# Nanobody mutations against Thermoprotei elongation factor 1-beta

The target, elongation factor 1-beta from Thermoprotei: MGKLVVIIKVFPKDININLDNLVETIRKNLPSYYEIKKYEKVPIAFGLSALVLSITMPEDVKGGTEELENLIRNLGEVSEVNVEYVSRI

The starting nanobody, numbered sequentially along its chain: QVQLVESGGGSVQAGGSLRLSCAASGRTSGIIAMAWFRQAPGKERENVAVIILSNGAPYYAESVKGRFTISRDNAKNTVYLQMNSLKPEDTAVYYCAAEVILGIIGGRPITEQYWGQGTQVTVSS

In silico complex, binder last:
């Protein structure tokens, strides 16, 4: 079964949200077929940072990255998500 | 090369509301975020709110969360700060700021900040 690597940028809802804790919240709320391989805290502007996640998923998930995006976006600590890159591995 | 002009400041009694506006002009296509900062006498300038222009994501300081709202117009050249339930502690000069991308080096954006001249907000008890 083939897999995709998805690079997704996650914008926290609040400047006070701890991004390491947010990664753990995301991990707990994703189905096990999504695996967070690594993450980075990336500066945005005015001292704010977002998360950039590298996530693997099966390539045959119906709807592509839509479920992944929605699961993360619907978390209370998340303002928005953007998929930056998708590649087969 | 970006000019920022604030307006909407003034005096109000505690519990009142004010709306600040910041109009951006010049080379505005490079603006990636706009923000409001404030500085009370004898204190350091502090970030109040930020809006990311690519997706509209707002961010707030804890002291104003739930009371202040940052927003922008459809043309993306003007941002607003709606200030509700004002307290005497909100008295300050409020500055609009813009962060402008200059380029990308090694995958990292290089930016420059531009600032307005400020507008006074005074909240009386």
């Amino acid at each position: 079964m083939g897999k995709l690597v998805v690079i997704i940028k996650v914008f926290p809802k609040d400047i006070n949200i701890n991004l390491d804790n947010l990664v753990e919240t995301i991990r707990k709320n994703l189905p096990s077929y999504y695996e967070i391989k690594k993450y980075e805290k990336v500066p945005i502007a005015f001292g704010l940072s977002a998360l950039v996640l590298s996530i693997t998923m099966p390539e045959d998930v119906k709807g592509g990255t839509e479920e992944l995006e929605n699961l993360i976006r619907n978390l209370g600590e998340v303002s928005e998500v953007n998929v930056e890159y998708v590649s087969r591995i | 090369q970006v000019q920022l002009v604030e307006s909407g400041g003034g005096s109000v009694q505690a519990g009142g509301s004010l709306r600040l506006s910041c109009a951006a002009s010049g080379r505005t296509s490079g603006i990636i975020a706009m923000a409001w900062f404030r500085q009370a006498p004898g204190k350091e300038r502090e970030n109040v709110a930020v809006i990311i222009l690519s997706n509209g994501a707002p961010y707030y300081a804890e002291s104003v969360k739930g009371r202040f709202t940052i927003s922008r117009d459809n043309a993306k050249n003007t941002v607003y700060l709606q200030m509700n339930s004002l307290k005497p502690e909100d008295t300050a000069v409020y500055y609009c700021a813009a962060e402008v991308i200059l380029g990308i080096i090694g995958g990292r954006p290089i930016t420059e900040q531009y600032w307005g001249q400020g507008t006074q907000v005074t909240v009386s008890s």

All structures and effects described here were predicted by models, and none was measured experimentally.

## Aspartate in place of Ala35, arginine in place of Tyr59, leucine in place of Glu99

In the starting binder, Ala35 (CDR1) touched target Phe46, and Tyr59 (CDR2) lay across target Pro12, Lys13, Asp14, Ile15 and Leu48. Binder Glu99 (CDR3) touched target Ala45 and Phe46 and hydrogen-bonded to the Phe46 backbone. Swapping in all three mutations left a weaker predicted binder, with no reliable pose. A charge beside the phenyl ring or the loss of that hydrogen bond may have hurt, but the effects could not be separated.

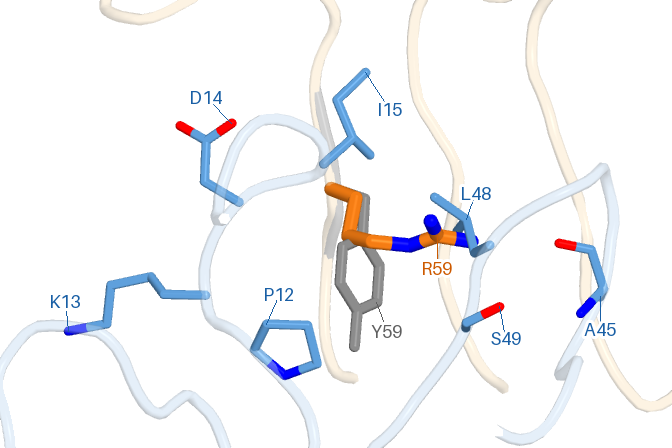
Arginine in place of Tyr59, overlaid on the earlier pose near target Pro12 to Ile15 and Leu48, with the old side chain gray, the new one orange and target residues blue. These views use one predicted model apiece and draw its polar contacts as dashes; the discussion ignores those that don't recur across predictions.

## Tyrosine in place of Ala33, aspartate in place of Ala35, tyrosine in place of Asn55

Both binder alanines rested on target Phe46, while Asn55 (CDR2) only grazed target Phe11, Glu80 and Asn82. With these three mutations, predicted affinity decreased, and the complex could not be modelled with confidence. Added bulk and charge around the phenylalanine were plausible causes, though no single mutation could be blamed.

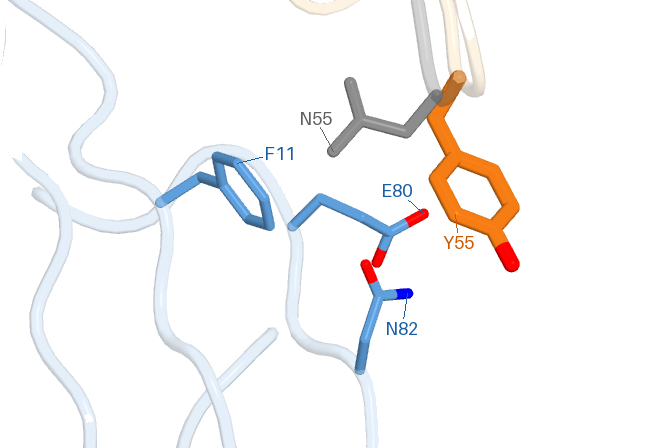
Tyrosine in place of Asn55, overlaid on the earlier pose near target Phe11, Glu80 and Asn82.

## Leucine in place of Ala33

This variant enlarged only the binder's CDR1 alanine at position 33, beside target Phe46. What it produced was weaker predicted binding, and no dependable pose emerged. Leucine is nonpolar like the ring, so size was the likelier problem. The starting sequence remained the working design.

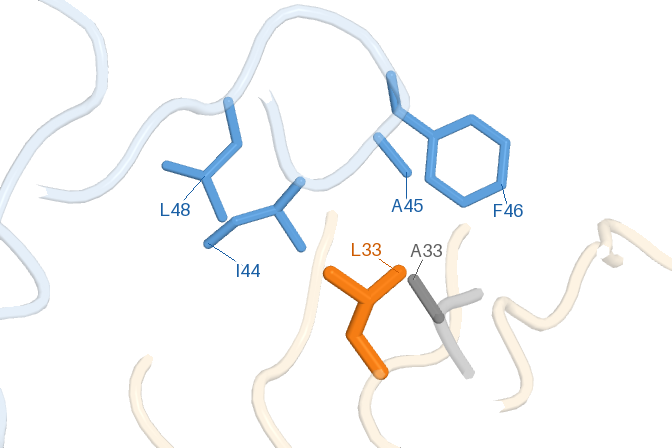
Leucine in place of Ala33, with target Ile44, Ala45, Phe46 and Leu48.

## Glutamate in place of Gln113

Binder Gln113, in CDR3, also lay against target Phe46. With glutamate there, the predicted interaction gained strength, and the variant became the working design.

Glutamate, nearly the same shape, kept that contact. Elsewhere, binder Glu62 gained a backbone hydrogen bond with target Asn16, and binder Val50 lost touch with target Leu48. These shifts did not explain why the charge helped.

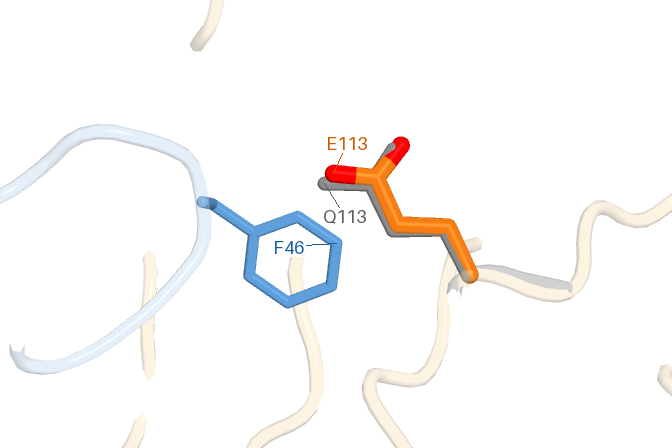
Glutamate in place of Gln113 beside target Phe46, with the earlier binder overlaid on the new pose.

## Leucine in place of Val50, valine in place of Ile52, threonine in place of Pro58

In the binder's CDR2, Val50 touched target Phe46, Ile52 touched target Ile44, and Pro58 brushed target Lys13. The takeaway for these three mutations was that predicted binding improved, and all were carried forward.

Leu50 reached both target Phe46 and Leu48, Val52 met target Phe11, and Thr58 had no consistent partner. Binder Asn55 gained contact with target Glu80, while binder Tyr59 touched target Ile15 and hydrogen-bonded to the target's Pro12 backbone. Binder Ala33 left target Phe46, and binder Asn47 and Tyr60 lost their contacts with target Ile15. CDR2 may have fitted the nonpolar surface better, but the credit belonged to the set.

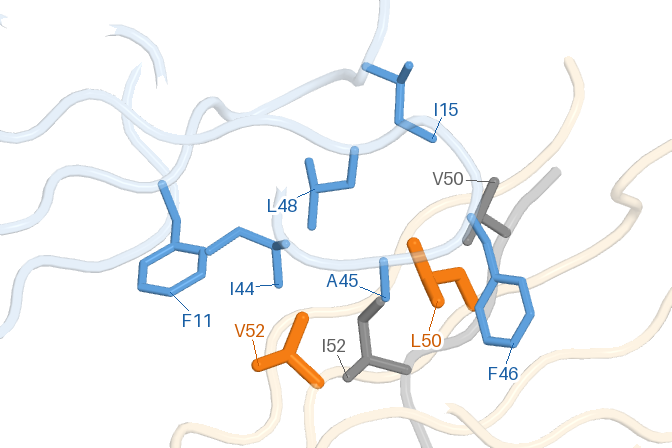
Leucine in place of Val50 and valine in place of Ile52, with target Phe11, Ile44, Phe46 and Leu48.

## Phenylalanine in place of Leu50, aspartate in place of Asn55, aspartate in place of Tyr59

Binder Leu50 bridged target Phe46 and Leu48, Asn55 touched target Glu80, and Tyr59 covered the target's Pro12 to Ile15 stretch and Leu48. Compared with the working design, this variant's predicted binding was judged far worse, and it found no convincing pose. The new aspartates might have been repelled by target Glu80 and Asp14, or the new ring might not have fitted.

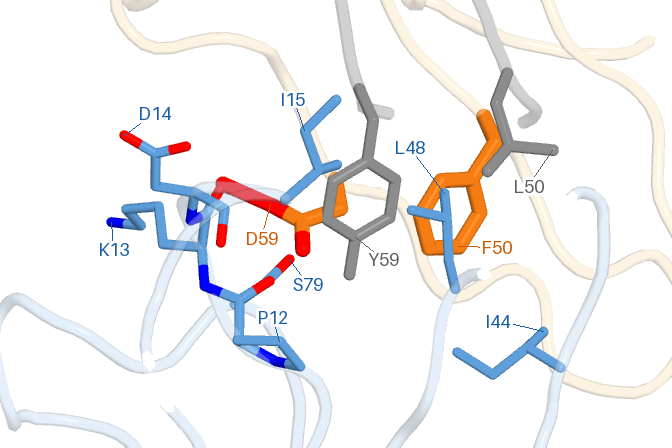
Aspartate in place of Tyr59 and phenylalanine in place of Leu50, with target Pro12 to Ile15, Ile44 and Leu48.

## Valine in place of Leu50, isoleucine in place of Val52, isoleucine in place of Leu102

Two mutations restored the binder's original residues at position 50, against target Phe46 and Leu48, and position 52, against target Phe11. The third changed a CDR3 leucine with no lasting target contact. Swapping them in left a much weaker predicted binder.

Val50 kept both partners, Ile52 added target Ile44, and Ile102 stayed off the target. Binder Ala57 picked up target Phe11. Binder Tyr59 gained packing on target Pro12 and Ile44, but lost target Lys13 and its hydrogen bond to the Pro12 backbone. The result suggested that Leu50 and Val52 seated CDR2 better, although Ile102 could not be excluded as a cause.

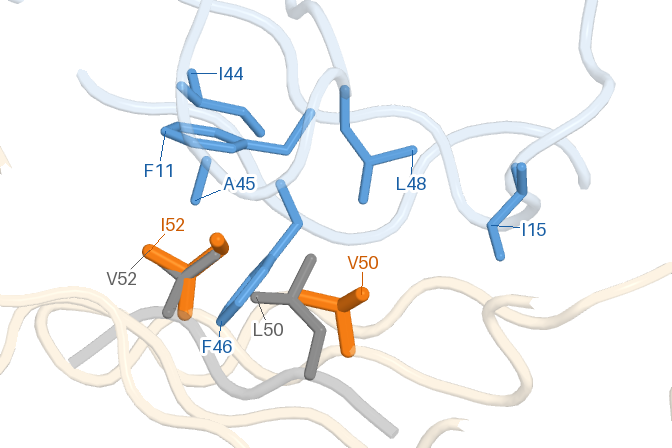
Valine in place of Leu50 and isoleucine in place of Val52, with target Phe11, Ile44, Phe46 and Leu48.

## Tryptophan in place of Asn55

Binder Asn55 sat against Glu80, on a target strand. With tryptophan there, predicted affinity decreased sharply. The indole touched target Phe11 instead, and binder Val52 lost its hold on that ring. The large side chain probably displaced useful packing.

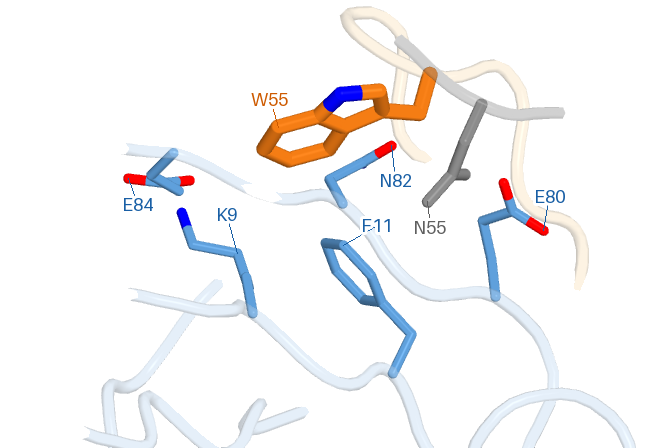
Tryptophan in place of Asn55, with target Phe11, Glu80 and Asn82.

## Glycine in place of Ala35, phenylalanine in place of Tyr59, arginine in place of Glu99

Binder Ala35 touched target Phe46, and Glu99 touched target Ala45 and Phe46. Binder Tyr59 hydrogen-bonded to the target's Pro12 backbone and covered Lys13 to Ile15 and Leu48. What these mutations produced was far weaker predicted binding, without a trustworthy pose. They removed a methyl group, removed a hydroxyl and reversed a charge, any of which might have mattered.

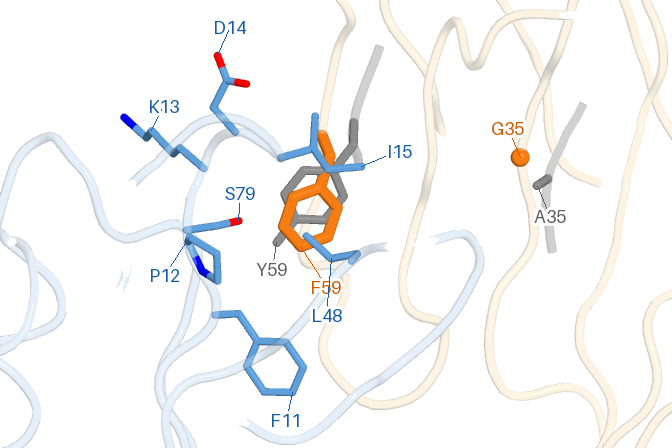
Phenylalanine in place of Tyr59 and glycine in place of Ala35, with target Pro12 to Ile15 and Leu48.

## Tyrosine in place of Ala35

The methyl group of binder Ala35 met target Phe46. With tyrosine there, the predicted interaction lost much of its strength, and the model could not place the binder reliably. A second aromatic ring probably took up the room that the target's ring needed.

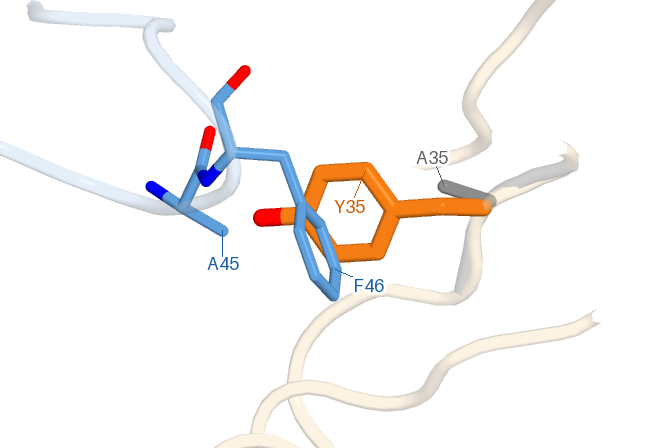
Tyrosine in place of Ala35, overlaid on the earlier pose near target Ala45 and Phe46.

## Tyrosine in place of Leu50

Binder Leu50 lay against target Phe46 and Leu48. The takeaway for tyrosine was that predicted binding deteriorated badly, and the pose became uncertain. As with the earlier variant carrying phenylalanine here, a broad, rigid ring may have been a poor fit for this space.

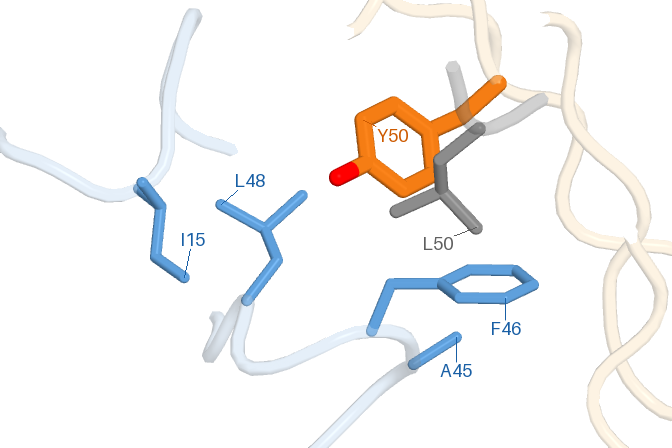
Tyrosine in place of Leu50, with target Ile15, Ala45, Phe46 and Leu48.

## Tyrosine in place of Arg108

Binder Arg108, in CDR3, had no regular partner on the target. The tyrosine variant's predicted binding was judged about equivalent to the working design's, and it was not adopted. Tyr108 found no partner either, although binder Tyr59 gained packing on target Pro12. The position seemed to lie outside the interface.

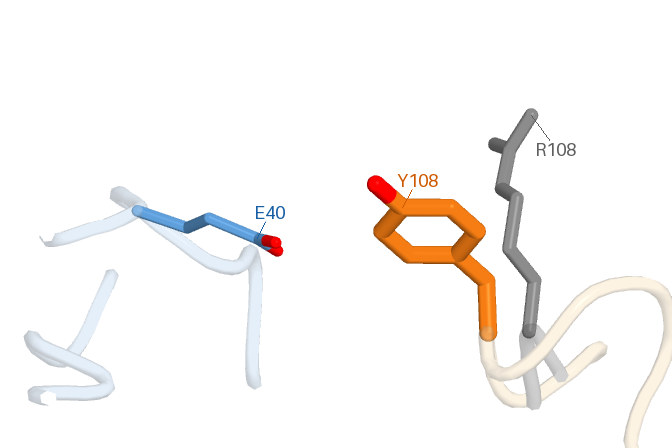
Tyrosine in place of Arg108, with target Glu40.

## Valine in place of Tyr59

Binder Tyr59 hydrogen-bonded to the target's Pro12 backbone and lay over Lys13, Asp14, Ile15 and Leu48. Swapping in valine left a stronger predicted binder, which became the working design.

Val59 gave up the hydrogen bond but touched all five residues. New contacts joined binder Asn47 to target Ile15, binder Leu50 to target Ala45, and binder Ala57 to target Phe11. The compact side chain probably let its neighbours settle closer to the target.

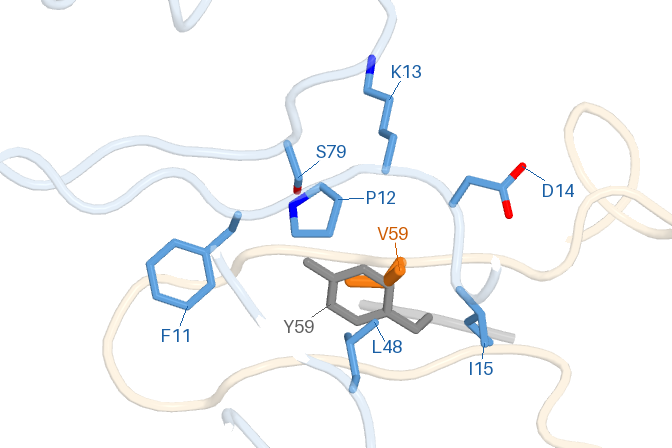
Valine in place of Tyr59, with target Phe11 to Ile15 and Leu48.

## Asparagine in place of Ala57

Binder Ala57, in CDR2, now rested on target Phe11. With asparagine there, predicted affinity fell steeply.

Asn57 kept that contact and hydrogen-bonded to target Ser79. However, binder Val52 and Asn55 both lost target Phe11, and Asn55 also lost target Glu80. The larger residue apparently pushed its neighbours away, at a cost the new bond could not repay.

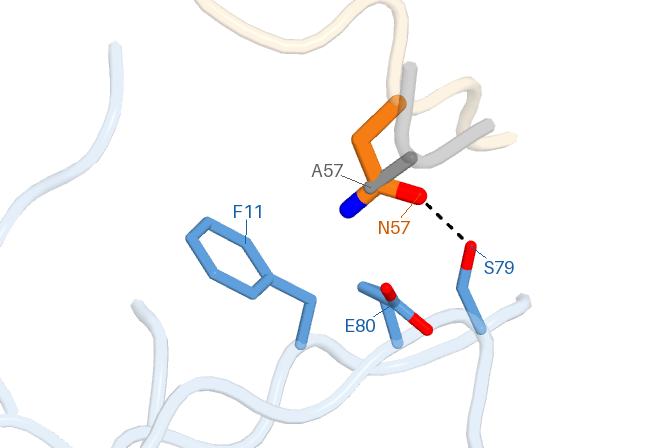
Asparagine in place of Ala57, with target Phe11, Ser79 and Glu80.

## Arginine in place of Asn55

In the working design, binder Asn55 touched target Phe11 and Glu80 and hydrogen-bonded to target Asn82. What arginine produced was much weaker predicted binding. It merely touched target Asn82 and formed no salt bridge with target Glu80. It was probably too long to reproduce the amide's fit.

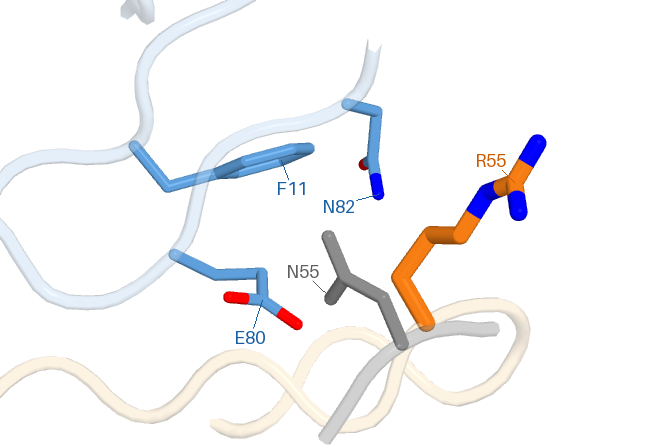
Arginine in place of Asn55, with target Phe11, Glu80 and Asn82.

## Valine in place of Leu50, tyrosine in place of Val59, leucine in place of Gly103

Binder Leu50 touched target Ala45, Phe46 and Leu48, while Val59 covered target Pro12 to Ile15 and Leu48. Binder Gly103, in CDR3, made no persistent contact. This variant's predicted interaction lost a great deal of strength against the working design.

Val50 no longer reached target Ala45, and Tyr59 traded target Lys13 and Asp14 for Ile44. Leu103 stayed clear of the target. Binder Ala33 regained target Phe46, and binder Val52 met target Ile44. As in the earlier reversal, a shift of CDR2 toward target Ile44 accompanied the loss, though no mutation was isolated.

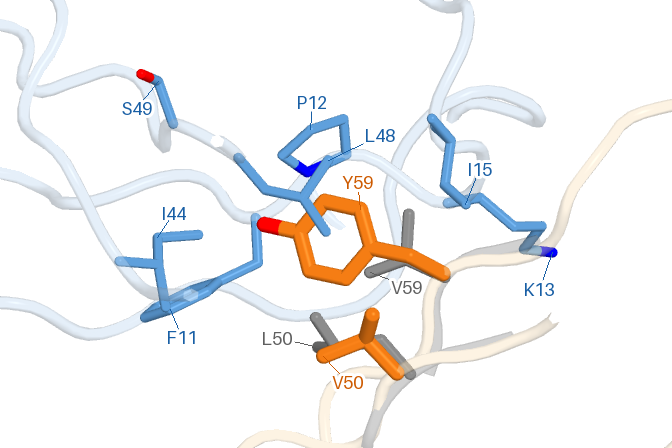
Tyrosine in place of Val59 and valine in place of Leu50, with target Pro12, Lys13, Ile15, Ile44 and Leu48.

## Aspartate in place of Asn55

This mutation kept the shape of binder Asn55 but put a charge on the group that met target Phe11, Glu80 and Asn82. The takeaway was that predicted binding deteriorated markedly.

Asp55 left those partners for a salt bridge with target Lys9, which brought it near the like charge of target Glu84. Binder Leu50 also lost target Ala45. Since size was unchanged, the neutral amide, able to donate a hydrogen bond, seemed to suit this acidic patch better.

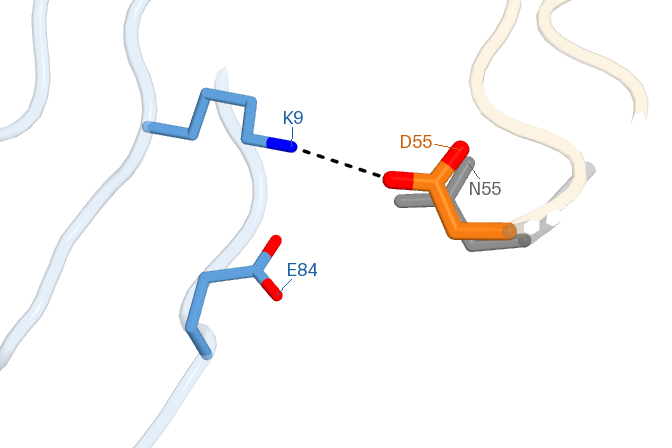
Aspartate in place of Asn55 near target Lys9 and Glu84, with the earlier binder overlaid on the new pose.

## Leucine in place of Ala35

Binder Ala35 still lay against target Phe46. Compared with the working design, the leucine variant's predicted binding was judged worse.

Leu35 touched the ring, as did binder Ala33, and binder Val52 met target Ile44. However, binder Phe37 lost target Phe46, and binder Leu50 lost target Ala45. The extra bulk probably kept the ring from sitting as deeply.

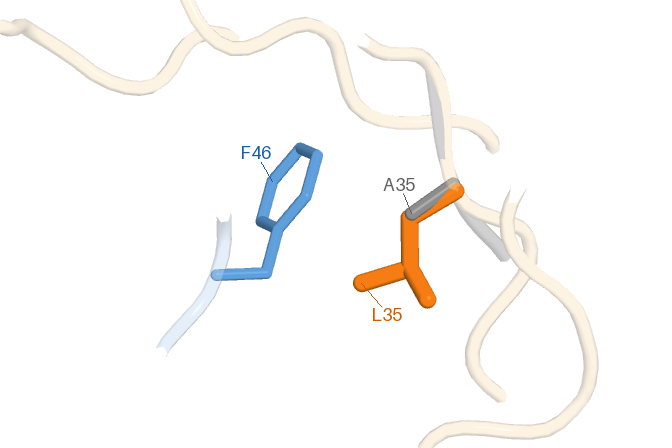
Leucine in place of Ala35, with target Phe46.

## Valine in place of Ala57

Binder Ala57 shared target Phe11 with Val52 and Asn55. Swapping in valine left a far weaker predicted binder.

Val57 touched target Phe11 and Glu80, but binder Val52 and Asn55 lost the same contacts as with asparagine at position 57. A polar and a nonpolar residue had the same effect, which pointed to size as the cause.

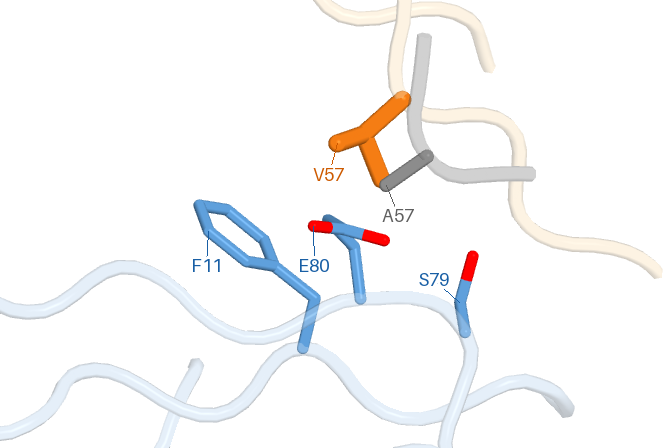
Valine in place of Ala57, with target Phe11, Ser79 and Glu80.

## The resulting design

The best design carried leucine in place of Val50, valine in place of Ile52, threonine in place of Pro58, valine in place of Tyr59 and glutamate in place of Gln113. It was predicted to bind far better than the starting nanobody, with a confidently modelled interface.

Its sequence: QVQLVESGGGSVQAGGSLRLSCAASGRTSGIIAMAWFRQAPGKERENVALIVLSNGATVYAESVKGRFTISRDNAKNTVYLQMNSLKPEDTAVYYCAAEVILGIIGGRPITEEYWGQGTQVTVSS

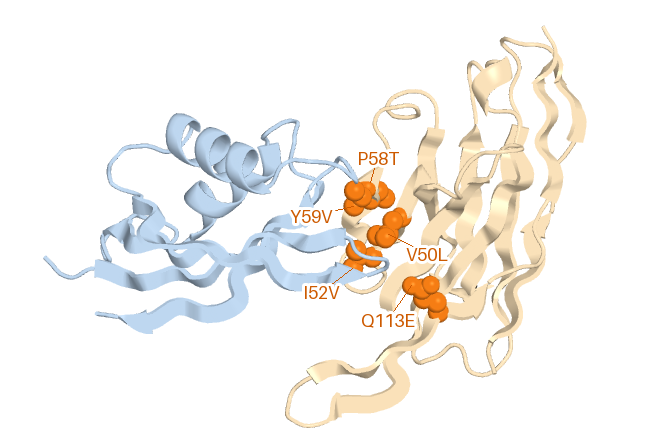
The whole final complex, with the target pale blue, the binder pale orange and side chains that differ from the start as orange spheres.

## What the predictions favored for this target

Target Phe46, on a loop, was enclosed by binder Ala35, Phe37, Leu50, Ala97, Glu99 and Glu113. The predictions favored leaving room for its ring, with alanine at binder positions 33 and 35. At position 50 they favored leucine, which also reached target Ala45 and Leu48. Glutamate was preferred to glutamine at 113. Binder Glu99 hydrogen-bonded to the target's Phe46 backbone, but was never changed alone.

Around target Phe11, the predictions favored small side chains: binder Val52, Ala57 and a neutral Asn55 that hydrogen-bonded to target Asn82. Along target Pro12 to Ile15, they favored compact, nonpolar valine over tyrosine at binder position 59. Backbone hydrogen bonds joined binder Tyr60 to target Lys13 and Ile15, and binder Thr58 to target Ser79. Binder Lys65 formed a salt bridge with target Asp14, though the like charge of binder Glu62 remained nearby.

The changes to avoid were extra bulk at binder positions 33, 35 and 57, aromatic rings at 50, and bulk or charge at 55. In these models, a new hydrogen bond or salt bridge did not make up for disturbing the packing around the target's two phenylalanines.